Q: The target is the phosphocarrier protein HPr from Desulfovibrionales.

Target sequence: MDTQTNVSETQRQYLTRRVCVVNELGLHARPAARLAQEAQKFSSRILLKAGAQEVDAKSILDILTLAARNGCGLEIMASGEDAAQAVEHLARLFRTKFQEG

Starting nanobody, numbered sequentially along its chain: EVQLLESGGGEVQPGGSLRLSCAASGFTSGYSVESWYRQAPGKQREWVSSIFSGGDTFYAESVKGRFTISRDNAKNTLYLQMSSLRAEDTAVYYCAKLVFPGGGSGNPGPKKLYWGQGTLVTVKP

Structure prediction before any mutation:
């Protein structure tokens, strides 16, 4: 018999931040790679949420499945010891167009 | 259609080196992202490294400085040179190729994703 417990995982374990894709070509391969690489610097679990879709921010292929275009709003969700630093760092990447220019 | 075949896995001692290969059986046109992923027992598959059509490379933090991704276009083969191997590098390693036939990766046009079947790397305790 399996353990019965599952828990309210919702926002109590995750720090969230809304961001916008301002890159003209959207969250394409280069920004996606930068995002995955930078997310991997943090020990927190990090997700990107677009509507009902959530993906692992540490996986380039997962990020690319969002197909986030210019103007798309996303939520960064992080849970762990460095979650606040992770959210702030990644939000800055979105604001600076992943420092591609 | 493209098939990917990994090779080069095996058993090594801690601190050892291995070179993985991923031979592709066909060519694709368009922009591509070639990647290595790995999956340890009981864990989810995780991204390791990627190389873009233009040659730019990116690495997961846990392998940066120890692994090098490269590509030989004439042989249509992707490589992962692994050095300073540790027990936590034990996993099945997969190559993947994501192709954007219609142009850049930001466009919502068709994409094709190919995966290999994996090659096992075991770093002995």
């Amino acid at each position: 018999m399996d353990t019965q417990t599952n828990v309210s995982e919702t926002q109590r374990q995750y720090l969230t931040r809304r961001v916008c894709v301002v890159n003209e070509l959207g969250l394409h391969a280069r920004p996606a790679a930068r995002l995955a690489q930078e997310a991997q610097k943090f020990s927190s679990r990090i997700l990107l949420k677009a509507g009902a879709q959530e993906v692992d921010a540490k996986s380039i292929l997962d990020i690319l499945t969002l197909a986030a275009r210019n103007g798309c709003g996303l939520e960064i969700m992080a849970s762990g010891e460095d979650a606040a630093q992770a959210v702030e760092h990644l939000a800055r990447l979105f604001r600076t167009k992943f420092q591609e220019g | 259609e493209v098939q990917l075949l990994e090779s080069g896995g095996g058993e090594v001692q801690p601190g050892g080196s291995l070179r993985l290969s991923c031979a592709a059986s066909g060519f694709t046109s368009g922009y591509s992202v070639e990647s290595w992923y790995r999956q340890a027992p009981g864990k989810q598959r995780e991204w390791v490294s990627s190389i873009f059509s233009g040659g730019d490379t990116f690495y997961a933090e846990s392998v940066k400085g120890r692994f090098t991704i490269s590509r030989d276009n004439a042989k249509n083969t992707l490589y992962l040179q692994m050095s300073s191997l540790r027990a936590e590098d034990t996993a099945v390693y997969y190559c993947a190729k994501l192709v954007f036939p219609g142009g850049g990766s930001g466009n919502p046009g068709p994409k094709k994703l190919y995966w290999g079947q994996g090659t096992l790397v075991t770093v002995k305790p």

A: The structures and binding effects here are computed rather than measured, so experiments might show something different.

Q: What does L98F/S105I, in the binder's CDR3 loop, do?

A: It is expected to reduce affinity sharply, so the starting design remains the reference. There, Leu98 rests against the target's Leu61 and Leu64, while Ser105 contacts the target's His28 and Ala29 and hydrogen bonds to the Ala29 backbone. The variant has no reliable binding pose. Phenylalanine may crowd the leucines, and isoleucine lacks serine's hydroxyl, so either change could be responsible.

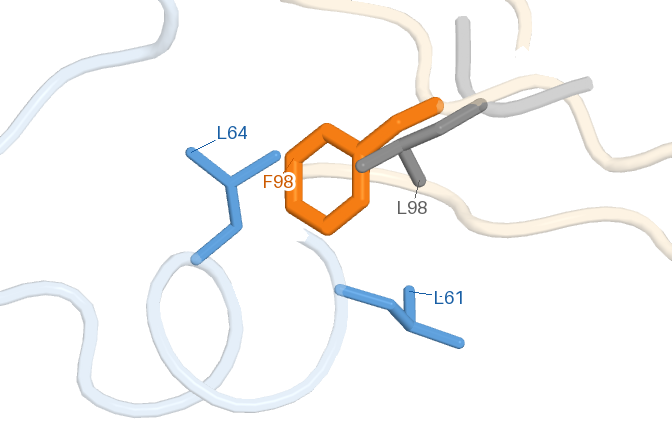
L98F beside target Leu61 and Leu64, with the old side chain gray, the new one orange and target residues blue. Only one of the repeated predictions is pictured each time, with dashes for its possible hydrogen bonds; some don't hold up in repeat predictions, and the text doesn't count them.

Q: How about Y59G/K111S, in CDR2 and CDR3?

A: This variant is predicted to bind far better and becomes the reference. Tyr59 only grazes target Gln37, whereas Gly59 hydrogen bonds to it through its backbone. Position 111 trades a faint contact with target Leu64 for one with Thr65.

Elsewhere, binder Trp47 replaces Glu61 in making a backbone hydrogen bond to target Gln40, binder Pro108 meets target Gly26 and His28, and binder Ser105 lets go of target Ala29. Removing the tyrosine ring may let the binder settle differently against the helix carrying Gln37, though K111S could contribute too.

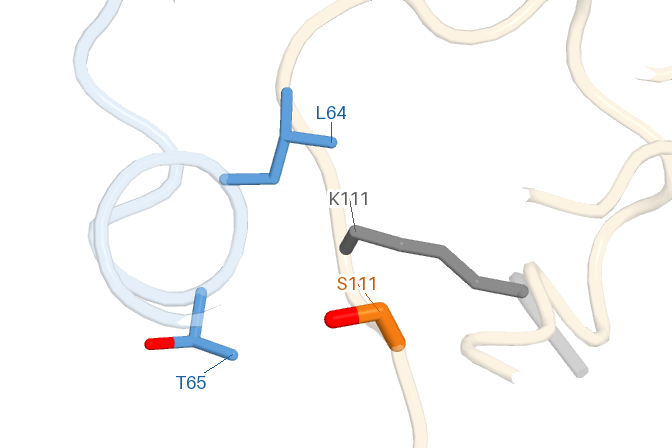
K111S near target Leu64 and Thr65.

Q: What happens with F58M/A96G?

A: The pair is expected to hurt, and is dropped. In CDR2, Met58 lies against target Ala33 as Phe58 does, and CDR3 position 96 just brushes target Leu61 either way. Binder Tyr37 even gains a hydrogen bond to the backbone of target Ile60. The contacts don't explain the loss, though both new residues are more flexible and may cost more to hold in place.

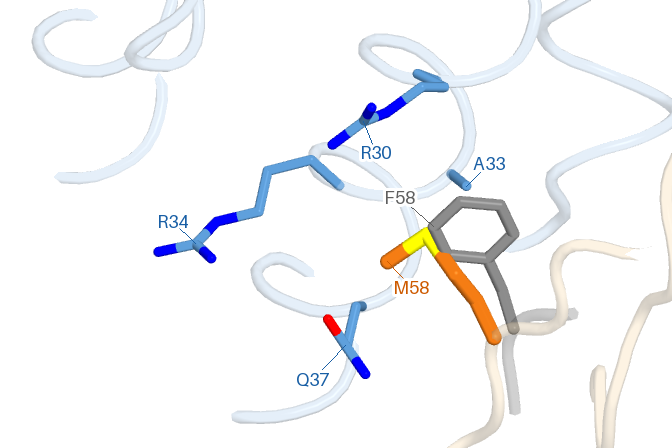
F58M among target Arg30, Ala33, Arg34 and Gln37.

Q: And F58Y/G59D/N107S/S111D?

A: Together these are expected to enhance affinity, and all four enter the reference. Tyr58 keeps the ring on target Ala33 and also reaches Arg30, while Asp59 retains the backbone bond to target Gln37, so that bond doesn't require glycine. In CDR3, position 107 loses its light touch on target Leu25 and His28, and 111 stays marginal.

Binder Phe52 and Leu98 gain contact with target Leu64 and Thr65, respectively. Broader packing may outweigh losing binder Pro108's contacts and the salt bridge from binder Asp56 to target Arg30, but no single change can be credited.

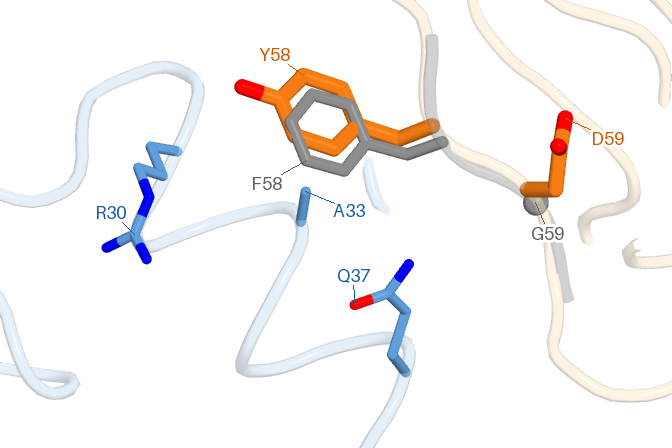
F58Y/G59D with target Arg30, Ala33 and Gln37.

Q: Where does V33E/Y58Q land?

A: It is predicted to bind much worse, leaving the reference as it is. Val33, in CDR1, sits against target Leu61 and Leu64, and Tyr58 covers target Arg30 and Ala33. No dependable pose emerges for the variant. Burying a charge against leucines is probably costly, and glutamine gives up the ring's flat surface.

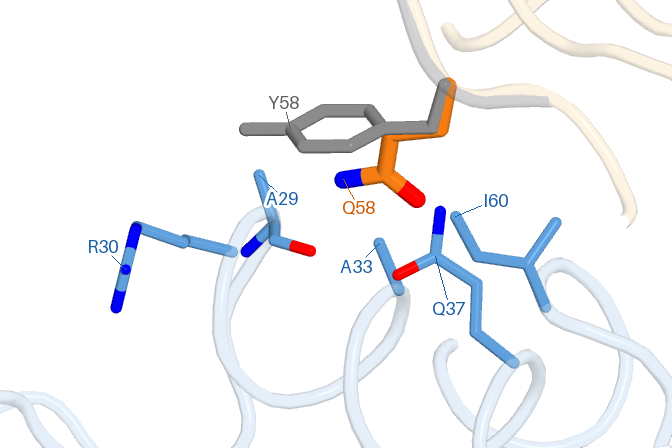
Y58Q laid onto the reference pose, near target Arg30, Ala33 and Gln37.

Q: What about V33L/S35V, both in CDR1?

A: These are expected to hurt badly, and neither is kept. Val33 and Ser35 both contact target Leu61, and the variant cannot be placed with confidence. Both replacements are hydrophobic but larger, which suggests that space around that leucine is tight.

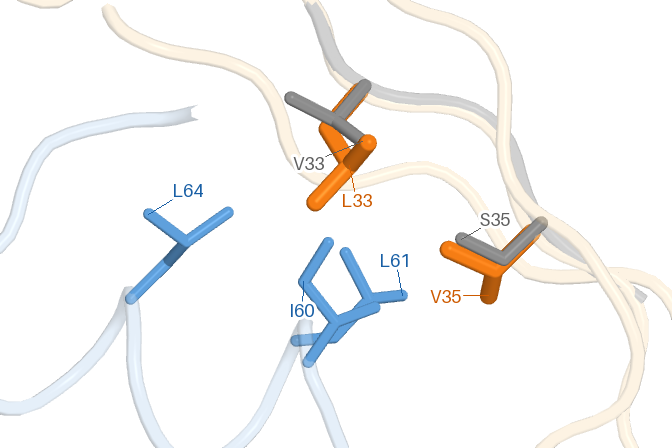
V33L/S35V laid onto the reference pose, with target Ile60, Leu61 and Leu64.

Q: How does Y58R/D59L compare?

A: Predicted binding is far worse, so the reference stands. The binder adopts a different pose, in which position 58 leaves target Arg30 and Ala33. Arg58 instead bonds to the target's Gln37 backbone and lies against Gln40 and Lys41, close to the lysine's like charge. Leu59 makes no lasting contact, losing Asp59's backbone bond. The missing ring and the repulsion may both count against it.

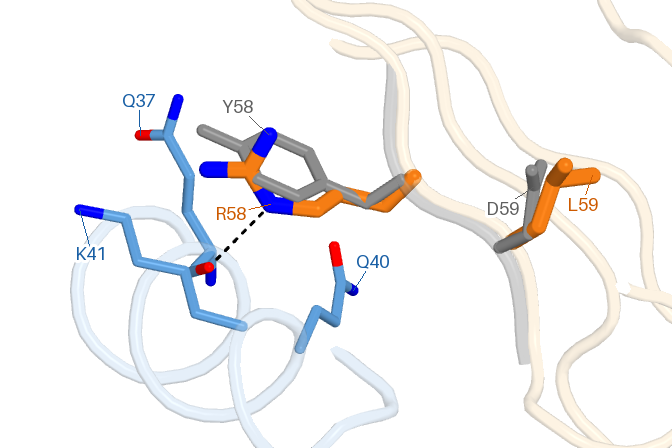
Y58R/D59L by target Gln37, Gln40 and Lys41, with the old binder laid onto the new pose.

Q: What is the effect of F52W/L98M?

A: It is expected to reduce affinity greatly and is set aside. Phe52, in CDR2, fits against target Ala29, Ile60 and Leu64, and Leu98 against target Leu61, Leu64 and Thr65. The variant yields no trustworthy pose. Since both replacements remain hydrophobic, this patch probably selects for shape too.

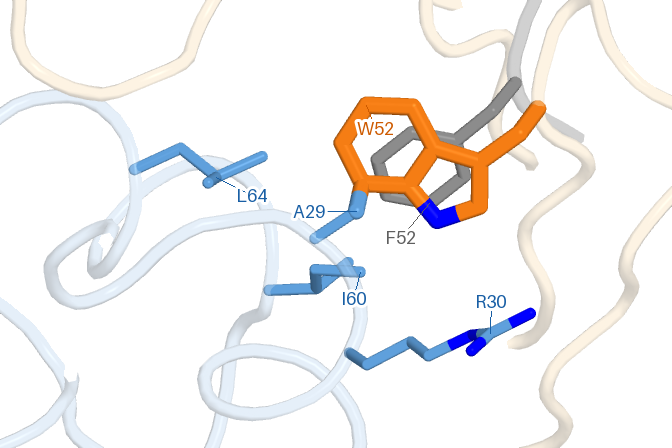
F52W among target Ala29, Arg30, Ile60 and Leu64.

Q: And D59Y/L98I?

A: This pair is predicted to bind far worse and isn't adopted. Asp59's backbone bond to target Gln37 and Leu98's packing on the target leucines have no clear counterparts, because the pose is uncertain. Isoleucine branches nearer the backbone and may fit poorly, or the returning tyrosine may be the problem.

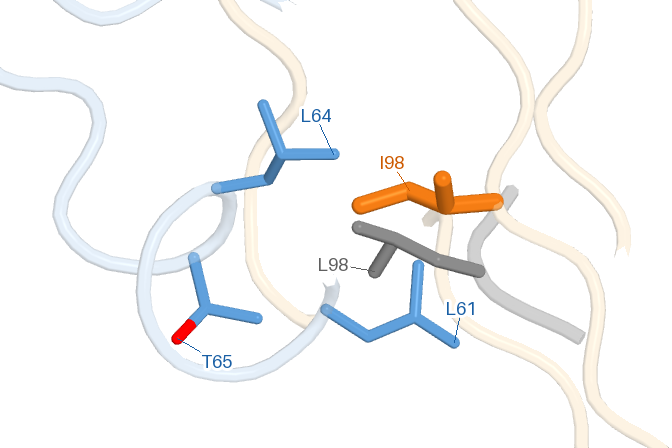
L98I beside target Leu61, Leu64 and Thr65.

Q: Y58F/D59Y restores two starting residues. How does it fare?

A: It is expected to hurt considerably, so Tyr58 and Asp59 stay. They contact target Arg30, Ala33 and Gln37, while the variant has no convincing pose. That supports a role for this pair in the earlier gains. Still, the starting design does dock with Phe58 and Tyr59, so the contacts don't fully explain the result.

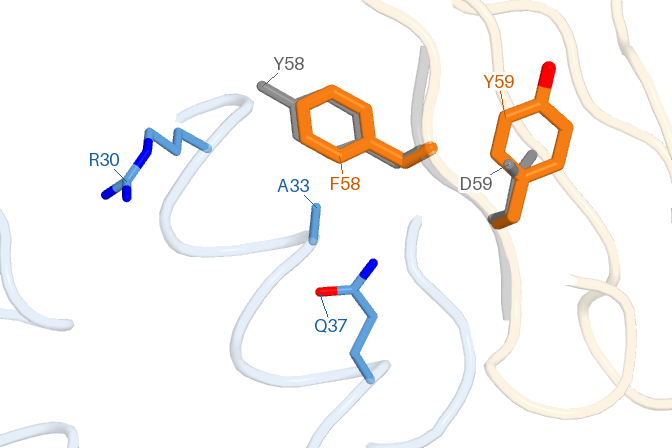
Y58F/D59Y laid onto the reference pose, near target Arg30, Ala33 and Gln37.

Q: What comes of S35K/S50K/D59S/L113I?

A: The set is expected to reduce affinity steeply and is discarded. In the reference, Ser35 and CDR3's Leu113 touch target Leu61, CDR2's Ser50 touches target Ile60, and Asp59 bonds to target Gln37. The variant's placement is unresolved. Long, charged lysines plausibly fit badly where small serines meet hydrophobic side chains, though the other changes may contribute.

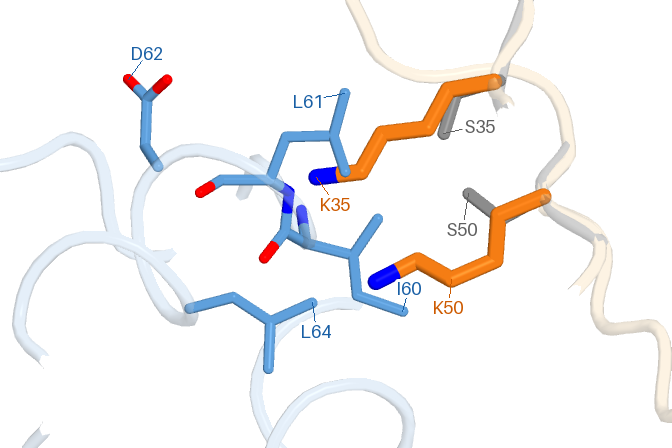
S35K/S50K laid onto the reference pose, with target Ile60, Leu61, Asp62 and Leu64.

Q: How about V33I/D59Y?

A: It is predicted to bind much worse, and the reference is unchanged. Isoleucine adds a carbon where Val33 meets target Leu61 and Leu64, and tyrosine adds a ring near target Gln37. Without a reliable pose, crowding at 33 cannot be separated from a cost of Tyr59.

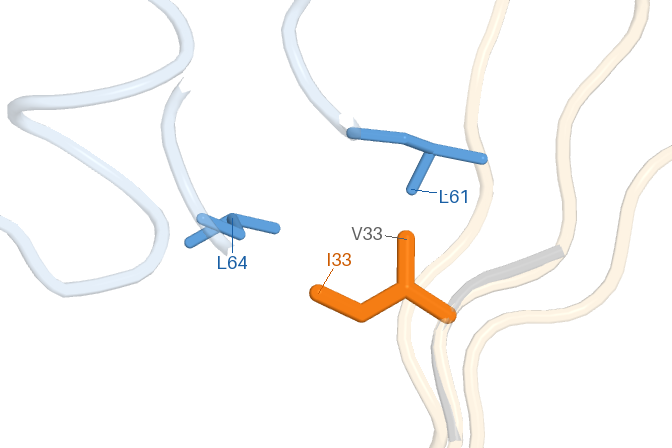
V33I laid onto the reference pose, beside target Leu61 and Leu64.

Q: And Y58F/D59H/A96W/L98H?

A: These are expected to hurt severely, and none carries forward. The first two alter the residues facing target Arg30, Ala33 and Gln37. The others put a bulky ring where Ala96 skims target Leu61 and a polar ring in Leu98's largely hydrophobic seat. Any of them could be disruptive, and there is no firm pose to show which.

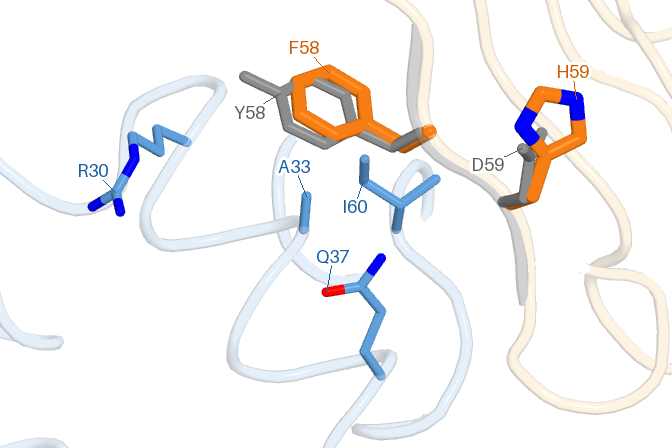
Y58F/D59H laid onto the reference pose, near target Arg30, Ala33, Gln37 and Ile60.

Q: What does S105I/P108G do?

A: It is expected to help, and becomes the reference. By this stage neither Ser105 nor Pro108 holds a steady contact. Ile105 lightly touches target His28, Ala29 and Leu64, while Gly108 remains free. A little hydrophobic contact or a more pliable CDR3 might account for the gain, but the contacts say little. S105I also occurs in the first variant, which casts suspicion on L98F there, although the surrounding sequence differs.

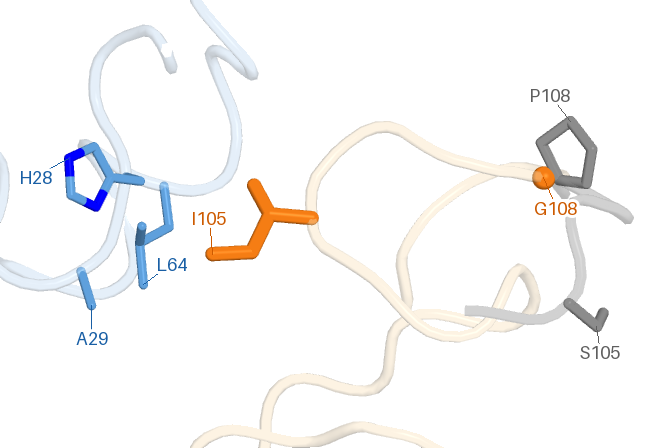
S105I/P108G by target His28, Ala29 and Leu64, with the old binder laid onto the new pose.

Q: How does G30S/S53N/D59Y/I105P do?

A: It is predicted to bind far worse and isn't retained. Positions 30 in CDR1 and 53 in CDR2 have no stable target contact before or after, Tyr59 keeps the backbone bond to target Gln37, and Pro105 loses Ile105's light contacts. Those differences hardly explain so large a drop. Proline may distort the loop, and every variant that restores Tyr59 fares poorly, though always alongside other changes.

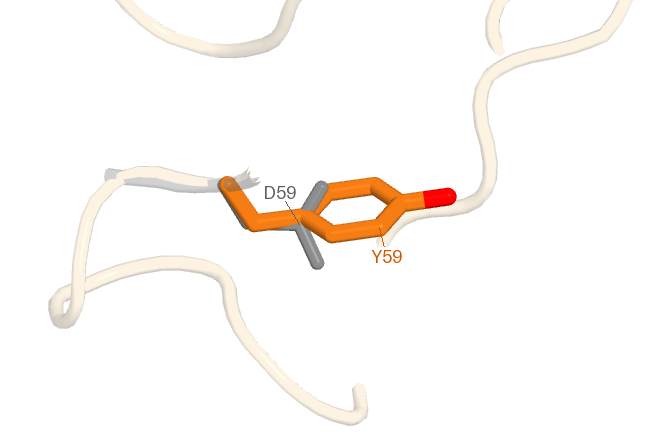
D59Y, with no target residue close enough to be drawn.

Q: What about V33Q/F52W?

A: That is expected to reduce affinity substantially, so the reference holds. Val33 and Phe52 together cover target Ala29, Ile60, Leu61 and Leu64, and the variant finds no credible pose. A polar amide and a larger ring probably suit this snug, nonpolar surface poorly, consistent with the other variants at both positions.

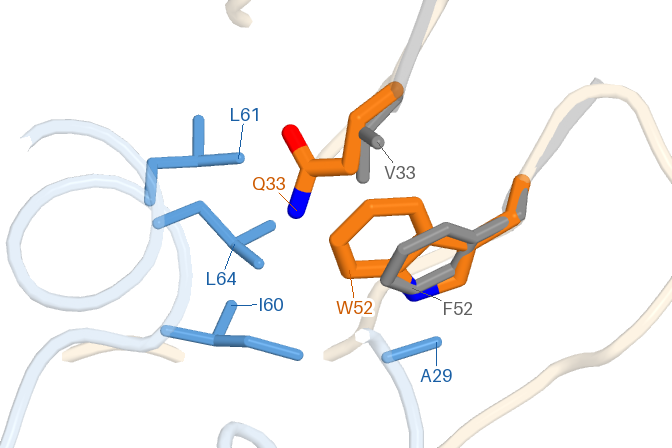
V33Q/F52W laid onto the reference pose, with target Ala29, Ile60, Leu61 and Leu64.

Q: Which design comes out best overall?

A: The one carrying F58Y/Y59D/S105I/N107S/P108G/K111D relative to the start. It is predicted to bind far better than the starting design, with a confidently modelled interface.

Its sequence is: EVQLLESGGGEVQPGGSLRLSCAASGFTSGYSVESWYRQAPGKQREWVSSIFSGGDTYDAESVKGRFTISRDNAKNTLYLQMSSLRAEDTAVYYCAKLVFPGGGIGSGGPDKLYWGQGTLVTVKP

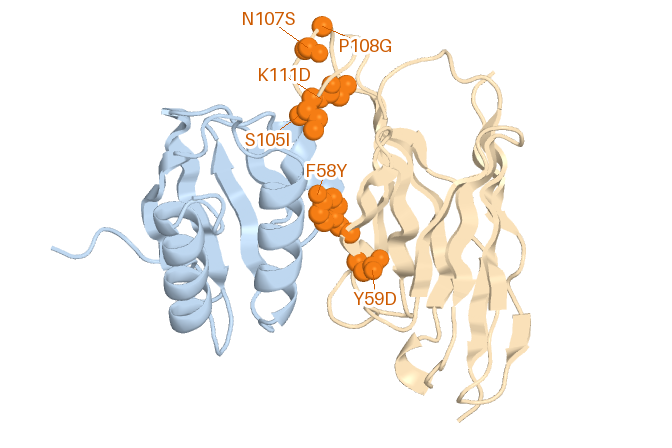
The whole final complex, with the target pale blue, the binder pale orange and side chains that differ from the start as orange spheres.

Q: So what does this target want from a binder?

A: The predictions favor a close fit around the target's helical Ile60, Leu61 and Leu64. The binder supplies it with compact Val33, small Ser35 and Ser50, aromatic Phe52 and aliphatic Leu98. Two framework aromatics, never varied here, add to it: Tyr37 hydrogen bonds to target Ser59 and the Leu61 backbone, and Trp47 lies against target Ala36, Gln37 and Ile60.

Over the target's Ala29, Arg30 and Ala33, they favor an aromatic ring at binder position 58, tyrosine in the best design. Beside it they favor aspartate or glycine at 59, whose backbone bonds to target Gln37. The CDR3 stretch from 105 to 111 accepts several changes.

They disfavor added charge, bulk or altered branching against the hydrophobic patch, loss of the ring at 58, and large side chains at 59. Because every variant combines changes, each of these preferences is an inference from the overall pattern.